Q: The target is a META domain-containing protein from Moraxellaceae, possibly just one domain of it, and the binder is a nanobody, numbered sequentially along its chain.

The target sequence is: MKHYWVWMLLPFCLWSCSTERTLTVKKPIPSAVPPVKARVMQVGEPTTTSEIKVYGYIPDSFENSAWQFMQVNGHRLATGDLAPVIRFTYGQLSGTTGCNVYNARYHRDGLWLNVFALKMGIQPCDSLLEQQMLIHTAISQVRSVRIIQSNNYLALLDANNKLLAELKPVKVKEGS

The starting nanobody is: EVQLVESGGGLVQAGGSLRLSCVASGIDIKGRWMAWYRQPPGNERDWVATIVREKTLYADSVKGRFTVSRDNAKNTLYLQMNSLEPEDTATYYCWDFEYDIWGQGTLVTVSS

Predicted structure:
Amino acid sequence: MKHYWVWMLLPFCLWSCSTERTLTVKKPIPSAVPPVKARVMQVGEPTTTSEIKVYGYIPDSFENSAWQFMQVNGHRLATGDLAPVIRFTYGQLSGTTGCNVYNARYHRDGLWLNVFALKMGIQPCDSLLEQQMLIHTAISQVRSVRIIQSNNYLALLDANNKLLAELKPVKVKEGS
Amino acid sequence: EVQLVESGGGLVQAGGSLRLSCVASGIDIKGRWMAWYRQPPGNERDWVATIVREKTLYADSVKGRFTVSRDNAKNTLYLQMNSLEPEDTATYYCWDFEYDIWGQGTLVTVSS
């Protein structure tokens, strides 16, 4: 008879805990925003246009993923220890410009990405100043994302489906 | 209180030029990370140009036509806009990174 009471209490605790931080939101209000046309400009030089093959979806693994910025607006970025990175973690994004750390929040609906509450460190960035300026412009302008079929790079797109940035996948470090 | 006030917008024909001003008060703009954004009618706010110390960056759509600069003595940020196109029609905003503040904007209309 003592086992009956323990069994009845567990469901309520687990249900309440699981809904606190989960991606389970109220059914989204039907969006008035039309589906974004899946047209991507050529990577690199902005004076030419071509179609890049992308996936029509973003995998669920995106919600716990890390990426290194390879280029922004046609500018190549640093590699190695000064490489700028971004991490997506279930509605929170964070990273480094190679100089300052930054964080923001995001909502993703399919290919659409809304970034808000961006905060970035203000320490001087001497040789990395331009890189920091470029990272800020990409994060502040992004409206959708794609995975490029040929290399699994992440493409960040602006509201006009213009390529802002191209990022390669990197390993996600736990707990760091 | 820190404030940014834009001015210099107006109606101009395609191919023309305008110079926008952003007068700052409550801060010294020298060396600061500042930018110009624009909001076309019915669209979201787009980045135009950024300045930090002597470094400048431009959106591809305005590169070679627009120039951001500042006059420290007048505490004023400028956007020189040349070879204007109808697609440049927007409300232009000045922005300061550190305070995350915007001016009220100044309307630029480019007629064909």

Where do they meet?

A: Mainly along a helical stretch of the target, from L129 to Q141. Every structure and outcome here comes from computation, with nothing measured. The nanobody's CDR2 loop and W33 in CDR1 gather around target M133, CDR3 lies against target H136, and framework E44 pairs with target R143.

Q: The first trial is F to H at position 97, in CDR3. What happens?

A: The modelled interface holds about level, and the starting design remains the running best. Phenylalanine touches target M120, I122 and H136. In a shifted pose, the more polar histidine loses H136, while binder E98 picks up target I122, perhaps compensating.

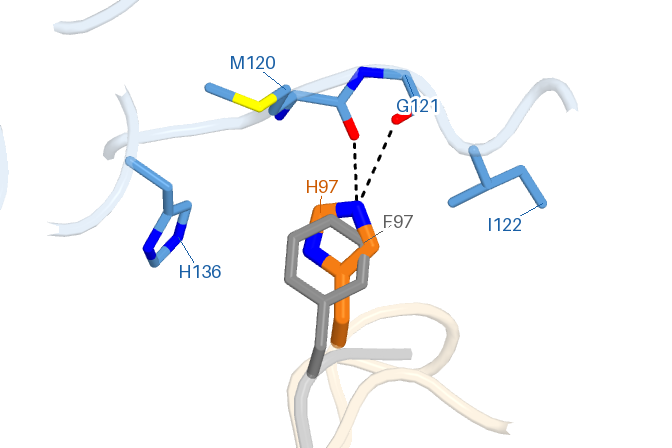
F to H at position 97, with the old side chain gray, the new one orange, and target M120, I122 and H136 blue. Throughout, dashed lines are the polar contacts of just the one model drawn; a bond that most other predictions lack is treated as absent in the text.

Q: And F to Y at position 97?

A: The modelled interface deteriorates sharply, and the nanobody has no reliable placement. Tyrosine adds only a hydroxyl, which may be hard to accommodate among target M120, I122 and H136.

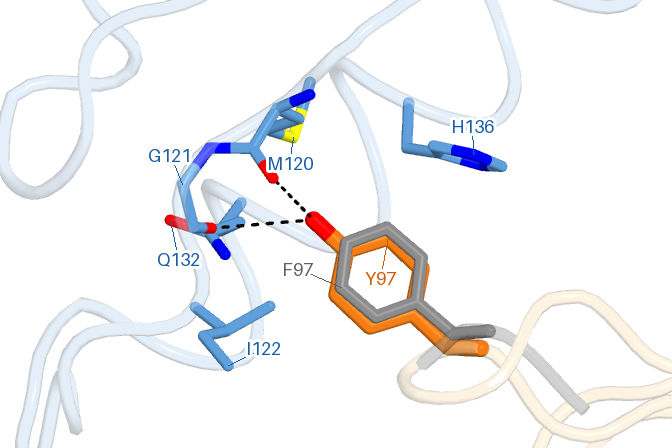
F to Y at position 97, near target M120, I122, Q132 and H136.

Q: What about R to S at position 53, in CDR2?

A: It brings a large deterioration, with no trustworthy pose predicted. Arginine forms a salt bridge with target D126, which short, neutral serine cannot reproduce.

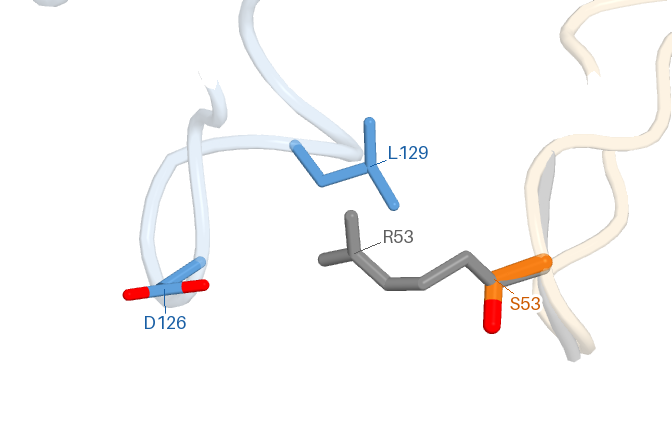
R to S at position 53, overlaid on the earlier pose beside target D126 and L129.

Q: How does K to W at position 55, in the same loop, fare?

A: The modelled interface deteriorates severely. Lysine's slender chain rests against target L129 and M133, whereas the variant finds no convincing pose. A rigid double ring may be too bulky there.

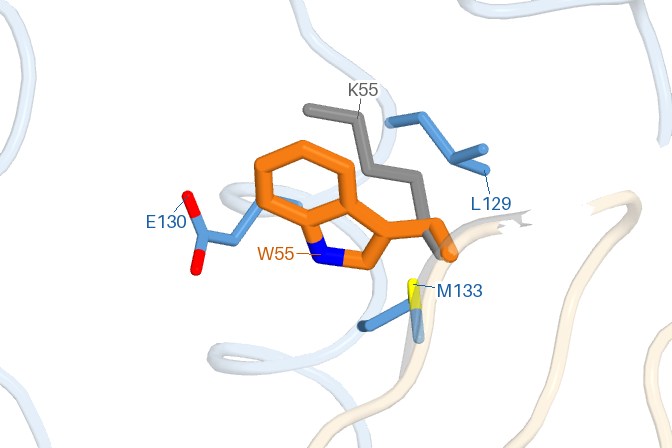
K to W at position 55, overlaid on the earlier pose beside target L129, E130 and M133.

Q: What does F to D at position 97 do?

A: The modelled interface deteriorates greatly, leaving the pose uncertain. Aspartate replaces a ring lying on target M120, I122 and H136 with a small charged group, probably costly to bury beside hydrophobic residues.

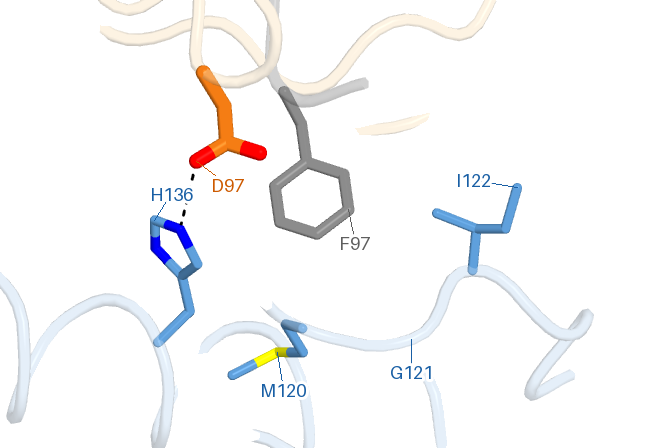
F to D at position 97, with target M120, I122 and H136.

Q: And R to L at position 53?

A: The deterioration is large, and no dependable pose emerges. Leucine, like serine, cannot form the salt bridge to target D126, suggesting that hydrophobic bulk is no substitute for arginine's long, charged side chain.

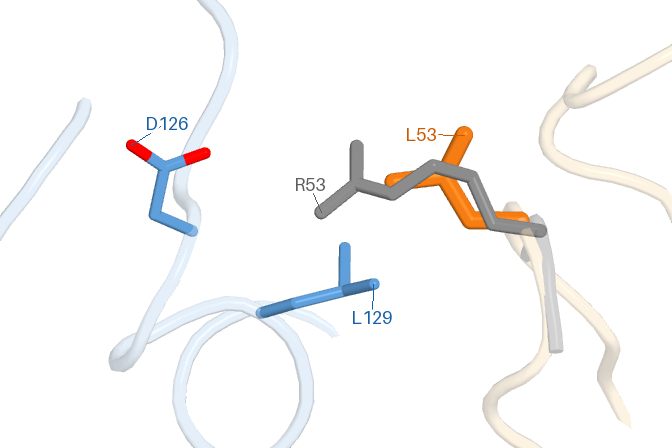
R to L at position 53, near target D126 and L129.

Q: What comes of pairing L to I at position 57, in CDR2, with F to I at position 97?

A: The modelled interface improves greatly, making this the running best. I57 touches target E130, M133 and L134, as leucine does. I97 keeps target H136 but gives up M120 and I122. The pose shifts, binder W33 reaches target I122, and binder Y58 gains a backbone hydrogen bond to target N73. Isoleucine branches close to the backbone and may seat the loops better, but this trial alone cannot divide the credit.

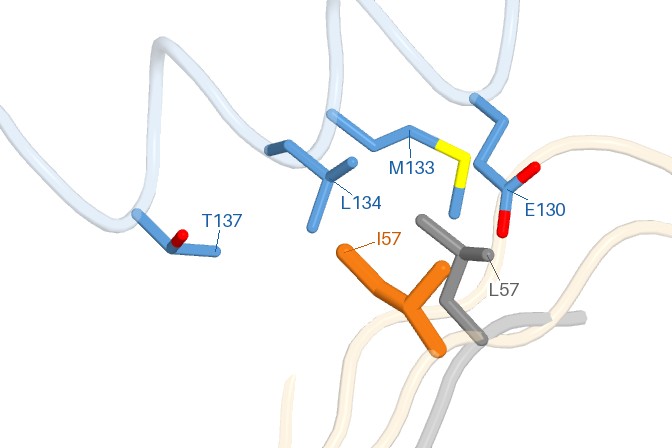
L to I at position 57, with target E130, M133, L134 and T137.

Q: From that design, what about I to V at position 57?

A: The modelled interface deteriorates markedly. Valine still meets target E130, M133 and L134, but the nanobody moves and its Y58 loses the hydrogen bond to target N73. Isoleucine's extra carbon may help hold that arrangement.

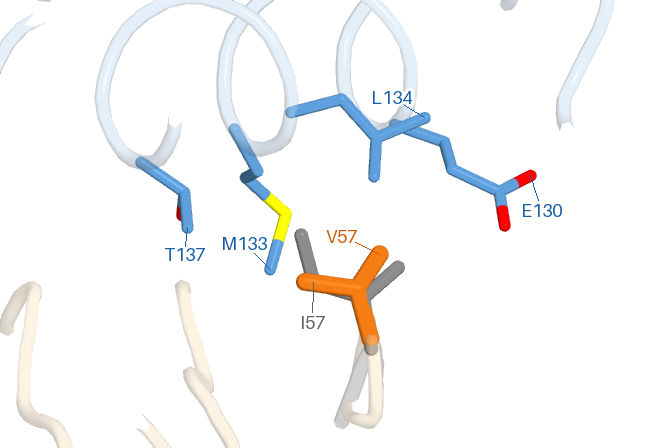
I to V at position 57, beside target E130, M133, L134 and T137.

Q: Suppose R to L at position 53 comes with Y to N at position 58, both in CDR2?

A: A steep deterioration follows, with no reliable pose. In the running best, R53 only grazes target P124, D126 and L129, while Y58 has its backbone bond to target N73. Leucine at 53 is already unfavorable in the starting design, but either substitution could contribute here.

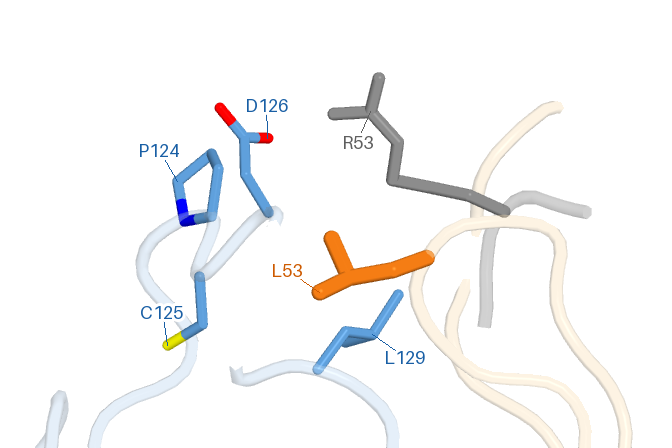
R to L at position 53, overlaid on the earlier pose near target P124, D126 and L129.

Q: What follows from E to Y at position 98, in CDR3?

A: The modelled interface deteriorates substantially. Both residues touch target I122, but with tyrosine, binder W33 loses its own contact there, and binder D46 sits near the like charge of target D158. The larger ring may disturb packing beyond its own position.

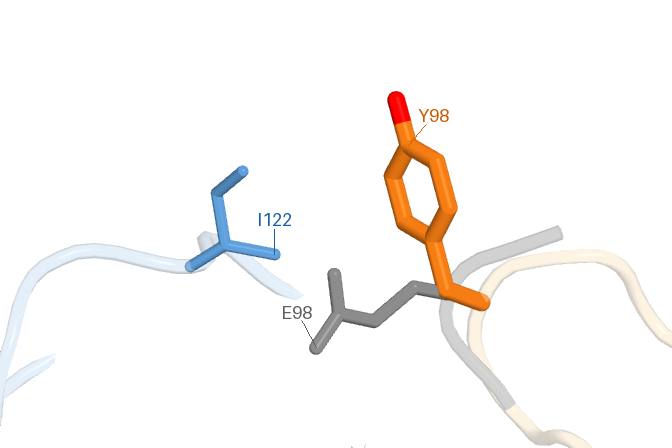
E to Y at position 98, next to target I122.

Q: And Y to Q at position 99, next along the loop?

A: The modelled interface improves, and Q99 joins both isoleucines in the running best. Neither the aromatic tyrosine nor the smaller, polar glutamine consistently touches the target, so the contacts don't explain the gain.

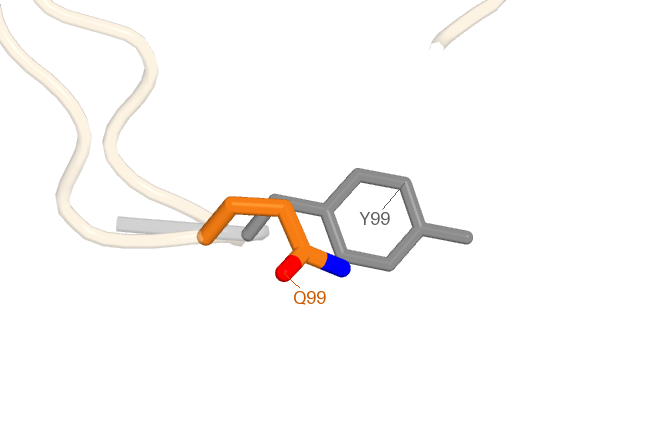
Y to Q at position 99, with no target residue close enough to draw.

Q: How about I to V at position 51 together with I to T at position 57, in CDR2?

A: Together they make the modelled interface deteriorate heavily, and the placement becomes uncertain. Binder I51 only brushes target M133, while I57 sits against target E130, M133 and L134. Threonine's hydroxyl may suit that largely hydrophobic patch poorly, though the two substitutions aren't separated.

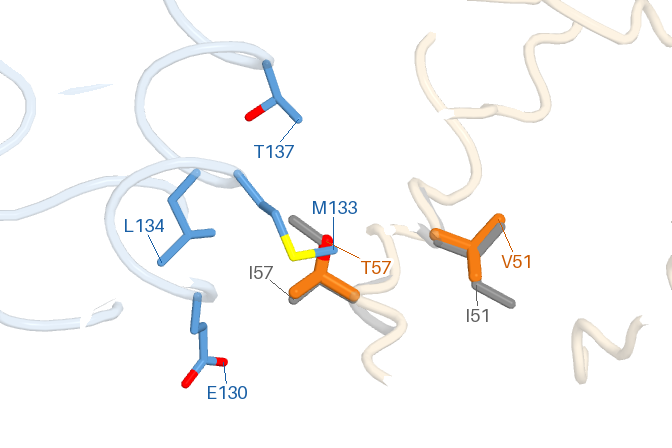
I to V at position 51 and I to T at position 57, overlaid on the earlier pose by target E130, M133 and L134.

Q: What if I to L at position 57 restores the original residue?

A: The modelled interface deteriorates. Leucine reaches the same target E130, M133 and L134, but the pose changes. These side chains are isomers, so shape seems to matter, and this reversal supports a contribution from I57 itself.

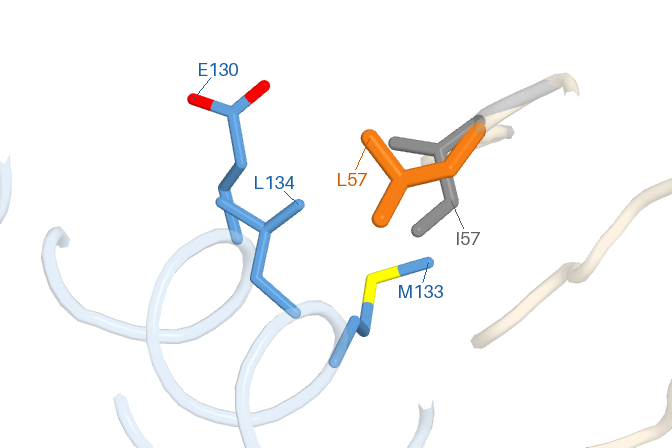
I to L at position 57, with the old binder overlaid on the new pose by target E130, M133 and L134.

Q: What does V to A at position 52, in CDR2, give?

A: An improvement in the modelled interface, so A52 is carried into the running best. Valine touches target L129 and M133, and alanine keeps only M133. Binder W33 and R53 now settle against target L129, suggesting that the smaller side chain makes room for its neighbors.

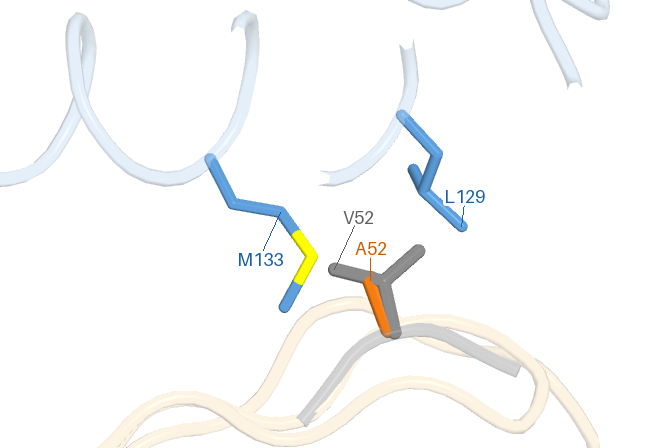
V to A at position 52, with the old binder overlaid on the new pose by target L129 and M133.

Q: And R to K at position 53?

A: The modelled interface deteriorates sharply. Lysine keeps the charge and the contact with target L129, but the pose shifts, and binder A52 touches L129 while W33 lets go. Charge alone seems insufficient, and arginine's reach or flat tip may matter.

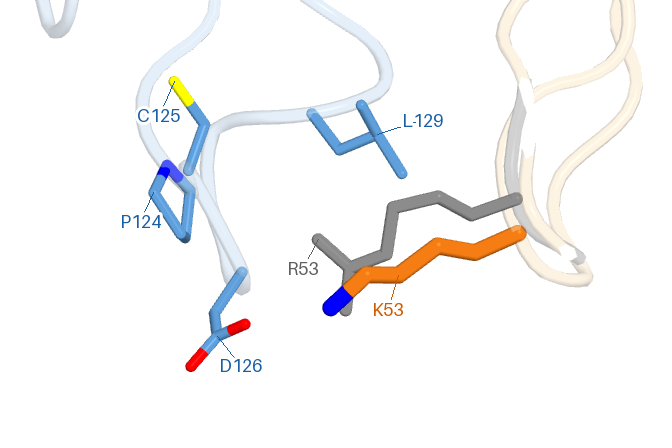
R to K at position 53, near target P124, D126 and L129.

Q: How does K to S at position 55 turn out?

A: It causes a large deterioration of the modelled interface. In the running best, lysine lies along target L129, E130 and M133 and forms a salt bridge with E130. Serine keeps L129 and M133 in an altered pose but loses E130, a plausible cause.

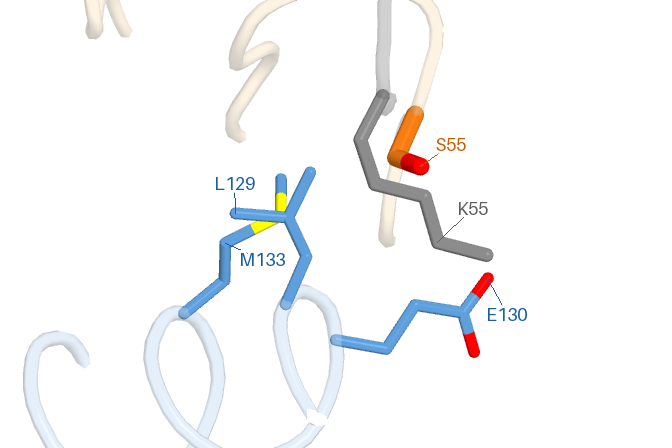
K to S at position 55, beside target L129, E130 and M133.

Q: What about going back with I to F at position 97?

A: The modelled interface deteriorates greatly. Phenylalanine keeps target H136 and regains I122, but the pose moves. Binder W33 loses target I122 and L129, binder A52 picks up L129, and binder D46 loses a hydrogen bond to target N160. The ring may compete with W33 for space that isoleucine leaves open.

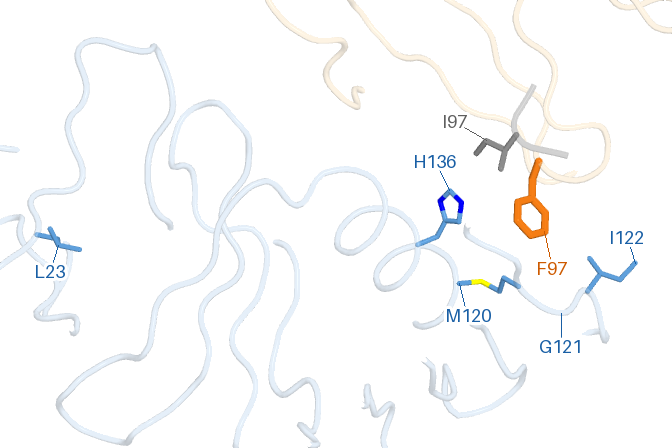
I to F at position 97, with target M120, I122 and H136.

Q: Which design is best overall?

A: The one with V to A at position 52, L to I at position 57, F to I at position 97 and Y to Q at position 99. Its interface is confidently predicted and much improved over the start.

Its sequence is: EVQLVESGGGLVQAGGSLRLSCVASGIDIKGRWMAWYRQPPGNERDWVATIAREKTIYADSVKGRFTVSRDNAKNTLYLQMNSLEPEDTATYYCWDIEQDIWGQGTLVTVSS

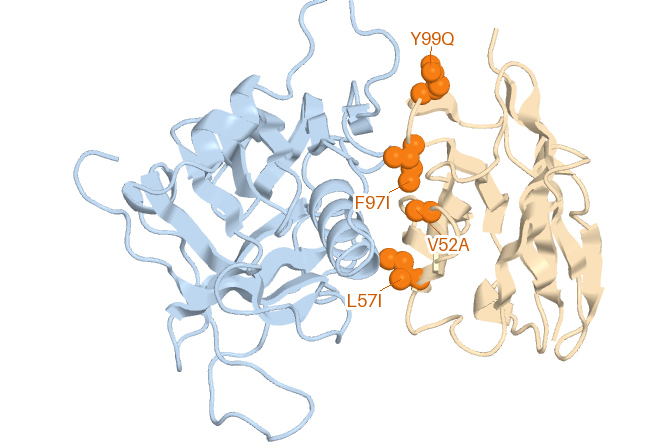
The final complex, with the target pale blue, the binder pale orange and the substituted side chains as orange spheres.

Q: So what does this target want from a binder?

A: The predictions favor closely fitted hydrophobic packing around target L129, M133 and H136. Binder W33 spans all three, T50, A52 and I57 cover M133, and W95 and I97 meet H136. Binder W47 rests on target T137 and Q141, and polar links join binder E44, K55 and Y58 to target R143, E130 and N73 respectively.

Among the positions varied, they favor small alanine at 52, isoleucine at 57 and 97, arginine at 53, lysine at 55, glutamate at 98 and, for unclear reasons, glutamine at 99. They disfavor valine or leucine at 57, tryptophan or serine at 55, phenylalanine, tyrosine or aspartate at 97, tyrosine at 98, and every replacement tried at 53, even lysine.